# A nanobody against an SMI1/KNR4 family protein

The nanobody covers a patch of beta strands and adjoining loops on its target, an SMI1/KNR4 family protein. This surface mixes tyrosine rings and acidic side chains with exposed backbone.

Target sequence: MPGAMTSSAPQLPPDDLSEFEHGLAALPGGYMEGHFQDQPWGVTIKRSADGKRIWLYGEELGGTDVVSFNLYVLSGASLTLKPCEMSSSKVVDFVLGFRLAPTLRPA

Starting nanobody: EVQLLESGGGEVQPGGSLRLSCAASGFDFRSSGMSWYRQAPGKQREWVSVILRSGPTDYAESVKGRFTISRDNAKNTLYLQMSSLRAEDTAVYYCTSYVKPGPLSSRVVRYWGQGTLVTVKP

Predicted structure:
């Protein structure tokens, strides 16, 4: 599919929306590694200076899965979640389940 | 067998340049994100740079603007172009990737190369 895919406007329950926002805000900007469903993932987050635009890209390390989305923070604390060719539930599940890895210790 | 073999290290003057290579074999090189790490004497190993499977790259703040990561999928080789080298860049440099060790494995494993030494002389 060419260009960015649009999805339906996010329809998150209030508790899920709060958890999603909190989980995403807890992650640092730039590149990080962690685990999702016991698999290693590499994730990059970019945030605009005004905090109103967030982009996340992640890929399963040594695998084929990906997560990618834009999040827009609108007036009145409204959010517009725009996943890139995947479901809103997939990107929400990823953010809620992704665990940032500690400093890498080689064996 | 998964193998990662670094080369290209050596001694350089401050401000000099080196290009590190990491020859990879035994896995599907195109399907893996790859990283460079480094370890200075007496210090913990630290992340330097990544190039992800889909193309995104990133760098530690201490090397940003001076180092460039790249890969050549036809040669199964990862590169780190280092320029404007400083004494604090002296370290053993390692490449690394996550790989499934066999097609039936349920786990991915992080593999490391043996490292290549970069010494920036005063």
């Amino acid at each position: 599919m060419p260009g960015a895919m649009t999805s339906s406007a996010p329809q998150l329950p209030p508790d899920d929306l709060s958890e999603f926002e909190h989980g995403l805000a807890a992650l640092p900007g730039g590149y990080m590694e962690g685990h999702f469903q016991d698999q290693p993932w590499g994730v990059t987050i970019k945030r605009s200076a005004d905090g109103k635009r967030i982009w996340l890209y992640g890929e399963e390390l040594g695998g084929t899965d990906v997560v990618s989305f834009n999040l827009y923070v609108l007036s009145g604390a409204s959010l517009t979640l725009k996943p890139c060719e995947m479901s809103s539930s997939k990107v929400v599940d990823f953010v809620l389940g992704f665990r940032l890895a500690p400093t890498l210790r080689p064996a | 067998e998964v193998q990662l073999l670094e080369s290209g290290g050596g001694e350089v003057q401050p401000g000099g340049s080196l290009r590190l290579s990491c020859a990879a074999s035994g896995f599907d090189f195109r399907s893996s994100g790859m990283s460079w790490y480094r370890q200075a004497p007496g210090k913990q190993r630290e992340w330097v740079s990544v190039i992800l499977r889909s193309g995104p790259t990133d760098y530690a703040e201490s090397v940003k603007g001076r180092f460039t990561i790249s890969r050549d999928n036809a040669k199964n080789t990862l590169y780190l172009q280092m320029s404007s080298l400083r004494a604090e860049d002296t370290a053993v440099y390692y490449c690394t990737s996550y790989v499934k060790p066999g097609p039936l494995s349920s786990r991915v494993v992080r593999y490391w190369g043996q490292g290549t030494l970069v010494t920036v002389k005063p």

All structures and binding effects here are computed predictions, not measurements. Numbering runs sequentially along each chain rather than by an antibody scheme. Each variant makes swaps in the parent, the best binder so far.

## The strand face and its rim

Q: Binder Val50 and Asp58 rest against target Tyr31, and Asp58 hydrogen-bonds to its backbone. How does binding shift, if at all, with V50I + D58G?

A: Predicted binding shifts downward, so the parent stays. Ile50 still meets target Tyr31, but Gly58 only grazes it. Losing the aspartate's contacts is the likelier cause.

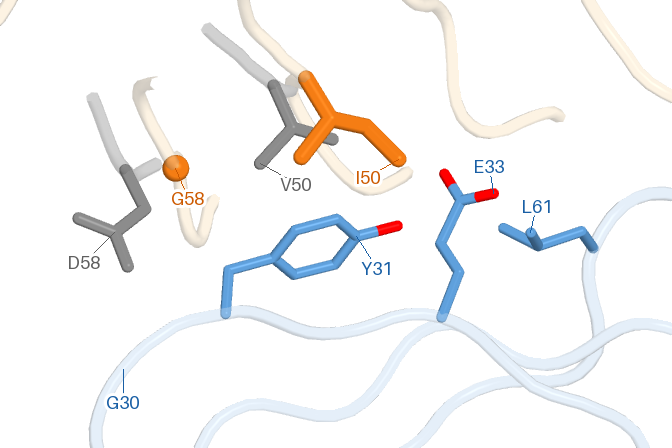
V50I + D58G near target Tyr31, with old side chains gray, new ones orange and target residues blue. Here and below, any dashes link polar atoms that lie close in one sampled model; the description keeps to bonds found in a majority of the models.

Q: Binder Gly33 grazes target Glu59, while binder Val108 lies against target Pro40 and Gly62. Is the binder improved by G33A + V108P?

A: In the prediction it appears so, and this variant becomes the parent. Ala33 also brushes target Leu61, and Pro108 keeps valine's partners. Both swaps may stiffen their loops, though neither can be credited alone.

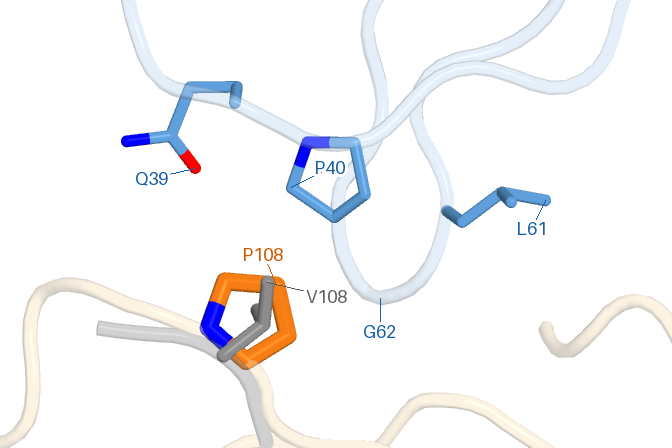
V108P beside target Pro40 and Gly62.

## Around target Glu59 and Leu61

Q: Binder Arg53 forms a salt bridge with target Glu59, lies against Glu59 and Thr64, and hydrogen-bonds to the following loop's backbone. Binder Tyr98 covers target Pro40 and Leu61. Would trading the parent for R53Y + Y98V improve our hit?

A: No, the predicted change is lateral, and the parent stays. The pose shifts: Tyr53 meets target Glu59 and Val66 and bonds to the Thr64 backbone, while Val98 keeps target Leu61 and gains a backbone bond with Gly62. New contacts may offset the lost salt bridge.

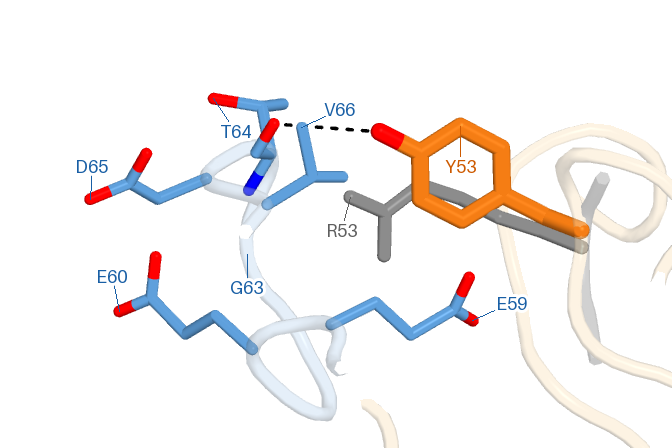
R53Y among target Glu59, Thr64 and Val66.

Q: With binder Arg53 holding target Glu59 and its loop, and binder Tyr98 on target Pro40 and Leu61, what does R53N + Y98Q do to affinity?

A: It greatly reduces predicted affinity. Gln98 keeps tyrosine's partners, but Asn53 retains only its backbone bond to target Glu59. Asparagine is probably too short to reach the loop.

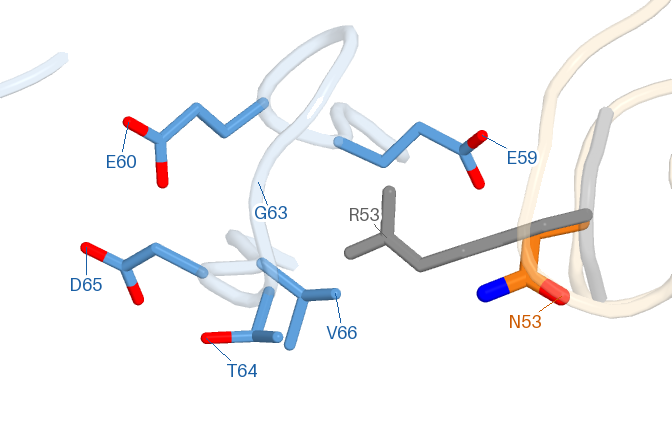
R53N near target Glu59, Gly63 and Thr64.

Q: R53H + Y98W replaces the same binder residues facing target Glu59, Pro40 and Leu61. How does binding shift, if at all?

A: It shifts downward in the prediction. Trp98 still covers target Pro40 and Leu61, while His53 keeps just the backbone bond to target Glu59. Arginine's reach again seems to be missed.

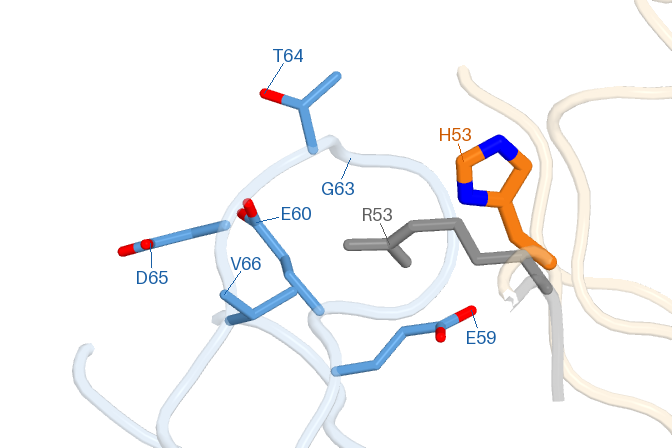
R53H near target Glu59, Thr64 and Asp65.

Q: Binder Val50 touches target Tyr31, and binder Tyr98 touches target Pro40 and Leu61. Is the binder improved by V50Y + Y98F?

A: It appears not; predicted binding worsens sharply. No reliable bound arrangement emerges, so contacts cannot explain why. Crowding by Tyr50 is plausible, since the other swap merely removes a hydroxyl.

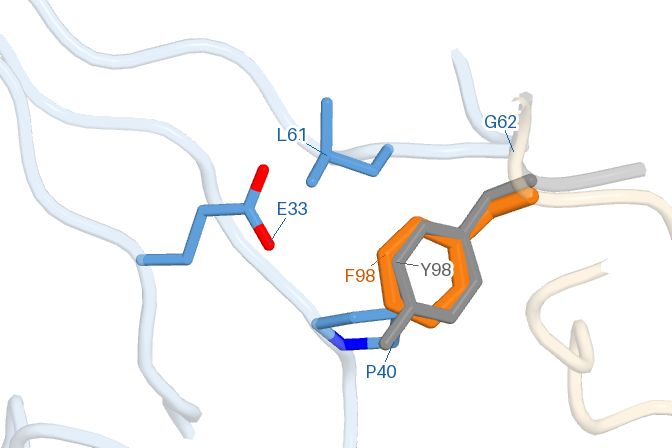
Y98F with target Pro40 and Leu61.

Q: Binder Arg53 pairs with target Glu59, and binder Ser106 brushes target Gln39. Would moving to R53E + S106R improve our hit?

A: No, it is a large predicted setback. Arg106 remains peripheral, while Glu53 loses the loop bonds and places a negative charge beside target Glu59. Attraction has probably become repulsion.

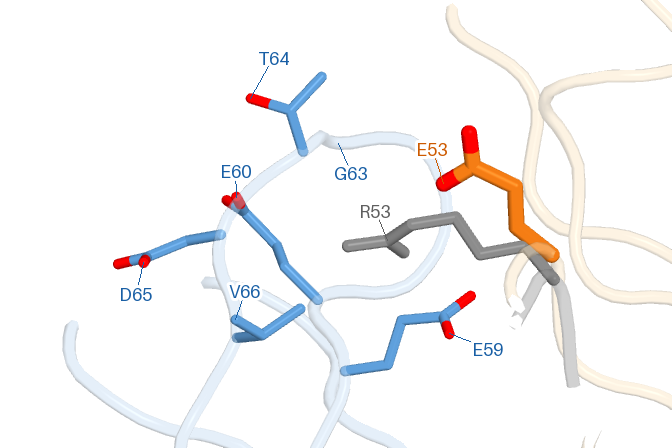
R53E near target Glu59, Glu60 and Asp65.

## The Tyr31 and Pro40 sides of the target

Q: Binder Asp58 leans on target Tyr31 and bonds to its backbone, while binder Ser106 skims target Gln39. What does D58Y + S106T do to affinity?

A: It leaves predicted affinity about the same, and neither swap is kept. Tyr58 loses the backbone bond but lies against target Tyr31 and Thr44, hydrogen-bonding to the latter. The backbone of binder Thr106 bonds to target Gln39. Gains and losses may cancel.

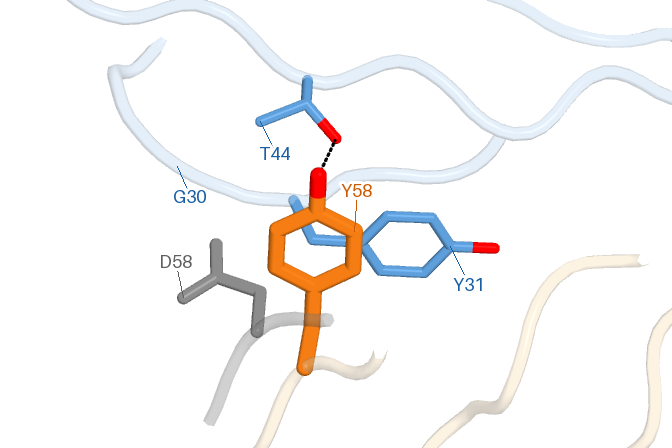
D58Y beside target Tyr31 and Thr44.

Q: Binder Asp58 bonds to the target's Tyr31 backbone, and binder Pro108 sits on target Pro40 and Gly62. Can you tell how binding shifts with D58V + P108L?

A: Computed binding shifts steeply downward. Val58 touches target Tyr31 without the bond, Leu108 adds contact with target Glu60, and binder Arg53 lets go of target Asp65. Lost hydrogen bonds and a looser CDR3 could both contribute.

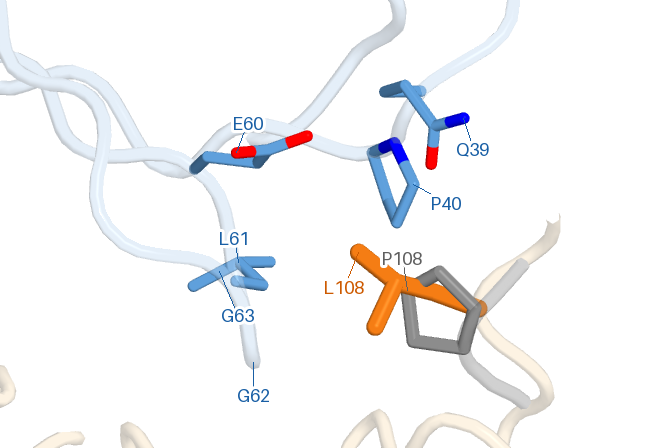
P108L near target Pro40, Glu60 and Gly62.

Q: Binder Pro108 rests on target Pro40 and Gly62, and binder Arg110 forms a salt bridge with target Glu33. Is the binder improved by P108Q + R110N?

A: It appears not; modelled binding worsens. Gln108 gains hydrogen bonds to target Gln39, Glu60 and the Leu61 backbone, but Asn110 finds no lasting partner. The new bonds compete with water and may not repay the lost salt bridge and rigidity.

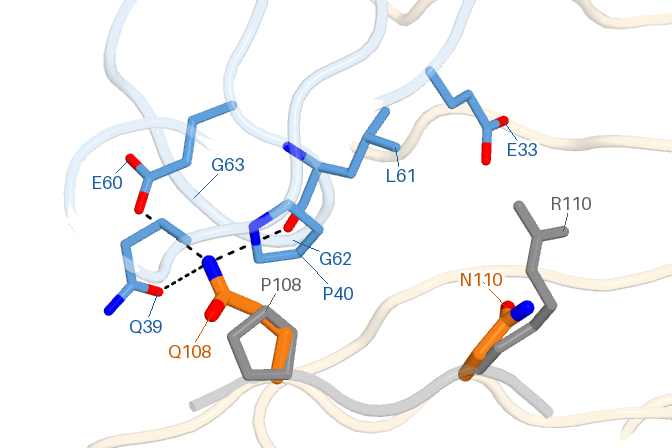
P108Q + R110N with target Glu33, Gln39, Pro40 and Glu60.

## The central strands and neighboring loop

Q: Binder Arg53 grips target Glu59 and its loop, and binder Ser54 hydrogen-bonds to target Tyr57. Would trading the parent for R53K + S54G improve our hit?

A: No, the prediction is a lateral change, so the parent stays. Lys53 lacks the salt bridge but lies along target Glu59 and bonds to the Gly63 backbone. Gly54 bonds through its backbone to target Glu59. Lysine's length may preserve enough of arginine's role.

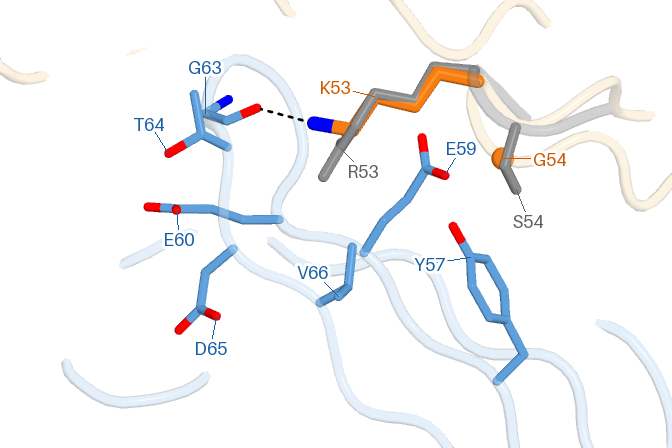
R53K + S54G near target Tyr57, Glu59 and Gly63.

Q: Binder Tyr98 covers target Pro40 and Leu61, and binder Ser106 hardly reaches target Gln39. What does Y98N + S106M do to affinity?

A: It leaves computed affinity essentially alone, and the parent is retained. Asn98 keeps only target Leu61, Met106 stays marginal, and CDR2 gains contact with target Gly30, Trp55 and Tyr57. The ring at binder position 98 seems dispensable here.

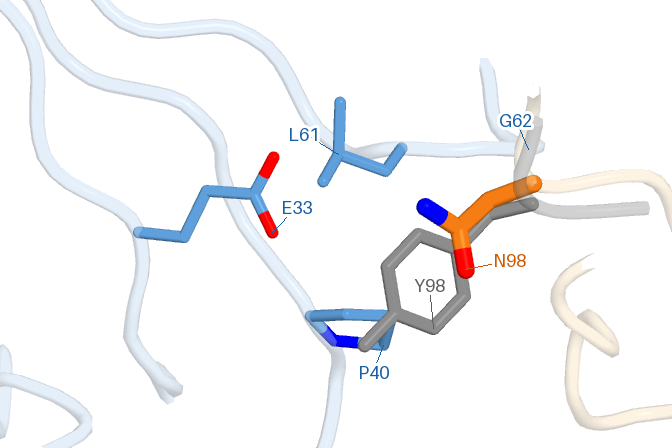
Y98N beside target Pro40 and Leu61.

Q: Binder Ala33 lightly touches target Glu59 and Leu61, and binder Tyr98 lies over target Pro40 and Leu61. How does binding shift, if at all, with A33H + Y98M?

A: Predicted binding shifts far downward. His33 presses on target Leu61, and Met98 keeps tyrosine's partners. The contacts do not explain the drop, though histidine may be too bulky here.

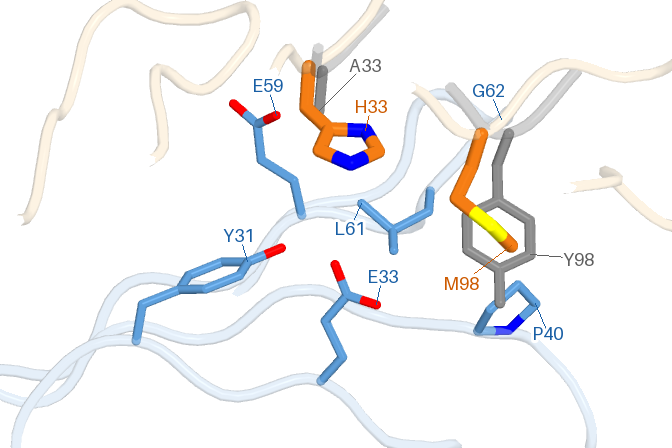
A33H + Y98M with target Pro40, Glu59 and Leu61.

Q: Binder Arg53 engages target Glu59 and its loop, while binder Pro108 meets target Pro40 and Gly62. Is the binder improved by R53K + P108V?

A: It appears not; predicted binding weakens. Lys53 again reaches target Glu59 and Gly63, and Val108 keeps proline's partners, but binder Ser54 and Arg107 lose their bonds to target Tyr57 and Asp38. Since lysine is tolerated alongside S54G, losing proline may matter, although this variant does not isolate it.

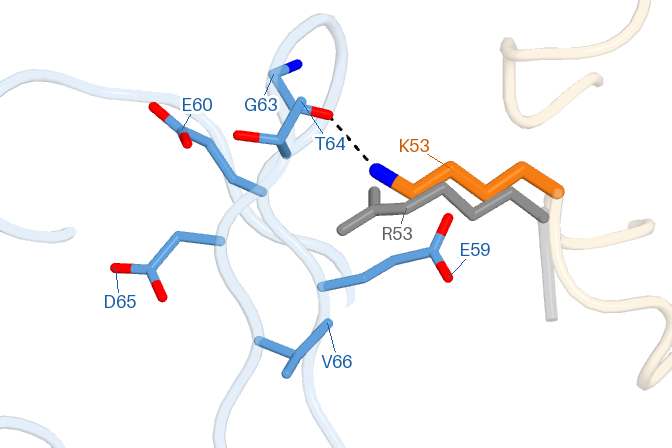
R53K near target Glu59 and Gly63.

Q: Binder Asp58 holds target Tyr31, and binder Tyr98 spans target Pro40 and Leu61. Would moving to D58N + Y98A improve our hit?

A: No, it is a major computed setback. Asn58 leaves target Tyr31 and bonds to Thr44, while Ala98 keeps only target Leu61. Other variants tolerate losing that Pro40 contact, so suspicion leans toward Asn58, though alanine's small size may contribute.

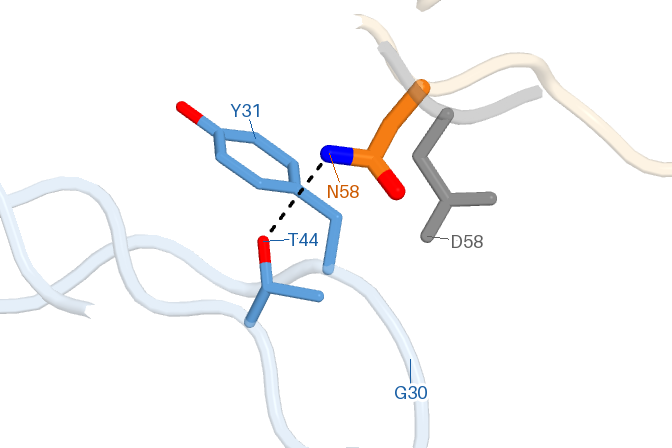
D58N with target Tyr31 and Thr44.

Q: Binder Leu52 lies against target Tyr57 and Glu59, and binder Tyr98 against target Pro40 and Leu61. What does L52D + Y98I do to affinity?

A: It sharply reduces modelled affinity. Asp52 keeps leucine's neighbors but brings its charge close to target Glu59, and Ile98 touches only target Leu61. Repulsion and the cost of burying an acid are likely reasons.

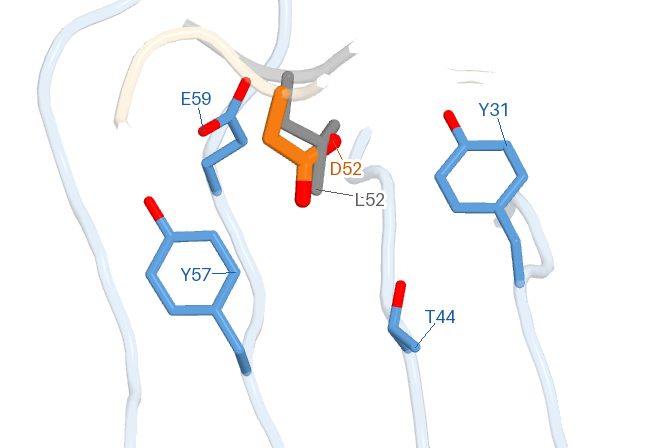
L52D beside target Tyr57 and Glu59.

Q: Binder Val50 rests on target Tyr31, and binder Arg110 pairs with target Glu33. Can you tell how binding shifts with V50Y + R110K?

A: It shifts far downward in the prediction, leaving no trustworthy placement from which to read contacts. Both variants carrying Tyr50 behave this way, suggesting that the ring does not fit, although it is never tried alone.

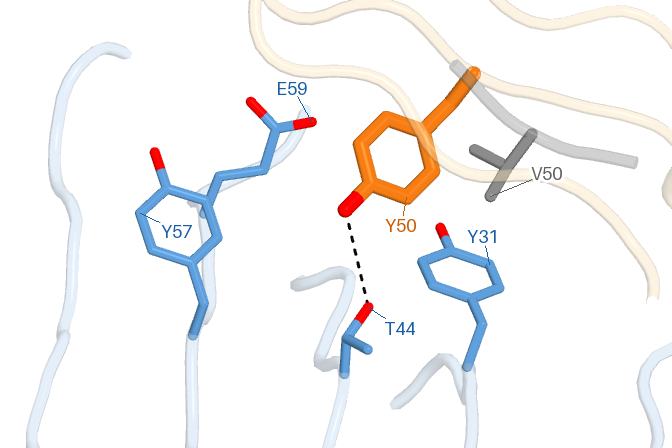
V50Y with target Tyr31, Thr44 and Tyr57.

Q: Binder Leu52 contacts target Tyr57 and Glu59, and binder Ser54 hydrogen-bonds to that tyrosine. Is the binder improved by L52F + S54A?

A: It appears so, by a large predicted margin, and this variant becomes the parent. Phe52 spreads across target Tyr31, Gly42, Val43, Thr44, Tyr57 and Glu59, and the Ala54 backbone bonds to target Glu59. Binder Thr57 and Asp58 gain bonds to target Lys46 and Thr44, respectively, while binder Arg53 releases target Glu60 and Asp65. The flat ring probably covers the strands more fully than leucine, but alanine's share cannot be separated.

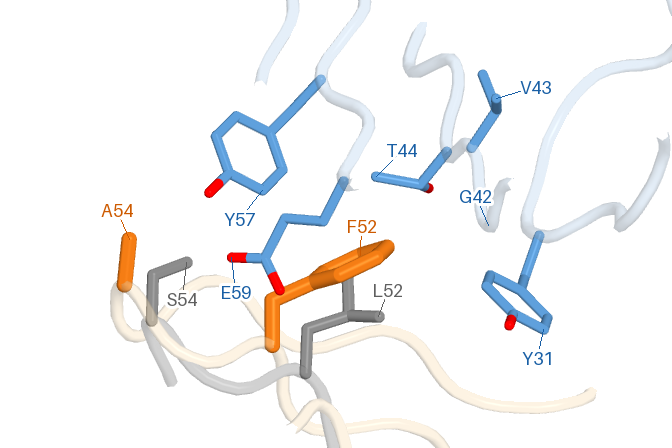
L52F + S54A among target Tyr31, Gly42, Val43, Thr44, Tyr57 and Glu59.

Q: Binder Ala33 grazes target Glu59 and Leu61, and the backbone of binder Ala54 bonds to that glutamate. Would trading the parent for A33F + A54V improve our hit?

A: No, it is a predicted setback. Phe33 meets target Leu61 and Val54 keeps the backbone bond, but binder Phe52 loses target Val43 and binder Thr57 loses target Lys46. The added bulk may nudge CDR2 out of place.

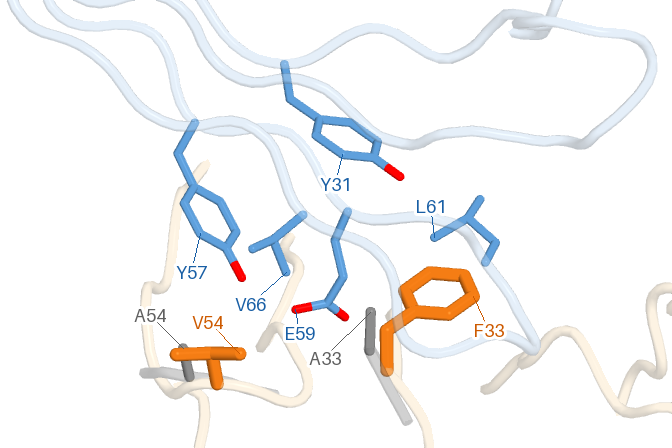
A33F + A54V near target Tyr57, Glu59 and Leu61.

## The whole interface

The best design carries G33A + L52F + S54A + V108P and is predicted to bind far better than the starting nanobody.

Final sequence: EVQLLESGGGEVQPGGSLRLSCAASGFDFRSSAMSWYRQAPGKQREWVSVIFRAGPTDYAESVKGRFTISRDNAKNTLYLQMSSLRAEDTAVYYCTSYVKPGPLSSRPVRYWGQGTLVTVKP

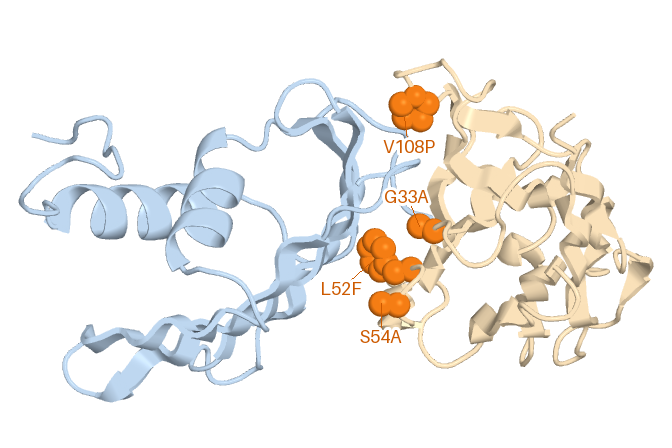
The final complex, with the target pale blue, the binder pale orange and side chains that differ from the start as orange spheres.

The predictions favor an interface centered on CDR2, with phenylalanine at binder position 52 across the strands and a compact Val50 joining framework Trp47 on target Tyr31. Binder position 53 suits a long side chain that lies along target Glu59 and bonds to the following loop: arginine is retained, while lysine and tyrosine hold level in particular pairings. At binder position 58, aspartate or tyrosine combines contact with target Tyr31 and a hydrogen bond.

Around that center, the predictions favor small residues at binder positions 33 and 54, proline at 108, and Arg110 opposite target Glu33. Binder positions 98 and 106 appear more forgiving. Because the swaps come in pairs, each preference is an inference, but the predictions argue against acids at binder positions 52 and 53, short side chains at 53, tyrosine at 50 and bulky rings at 33.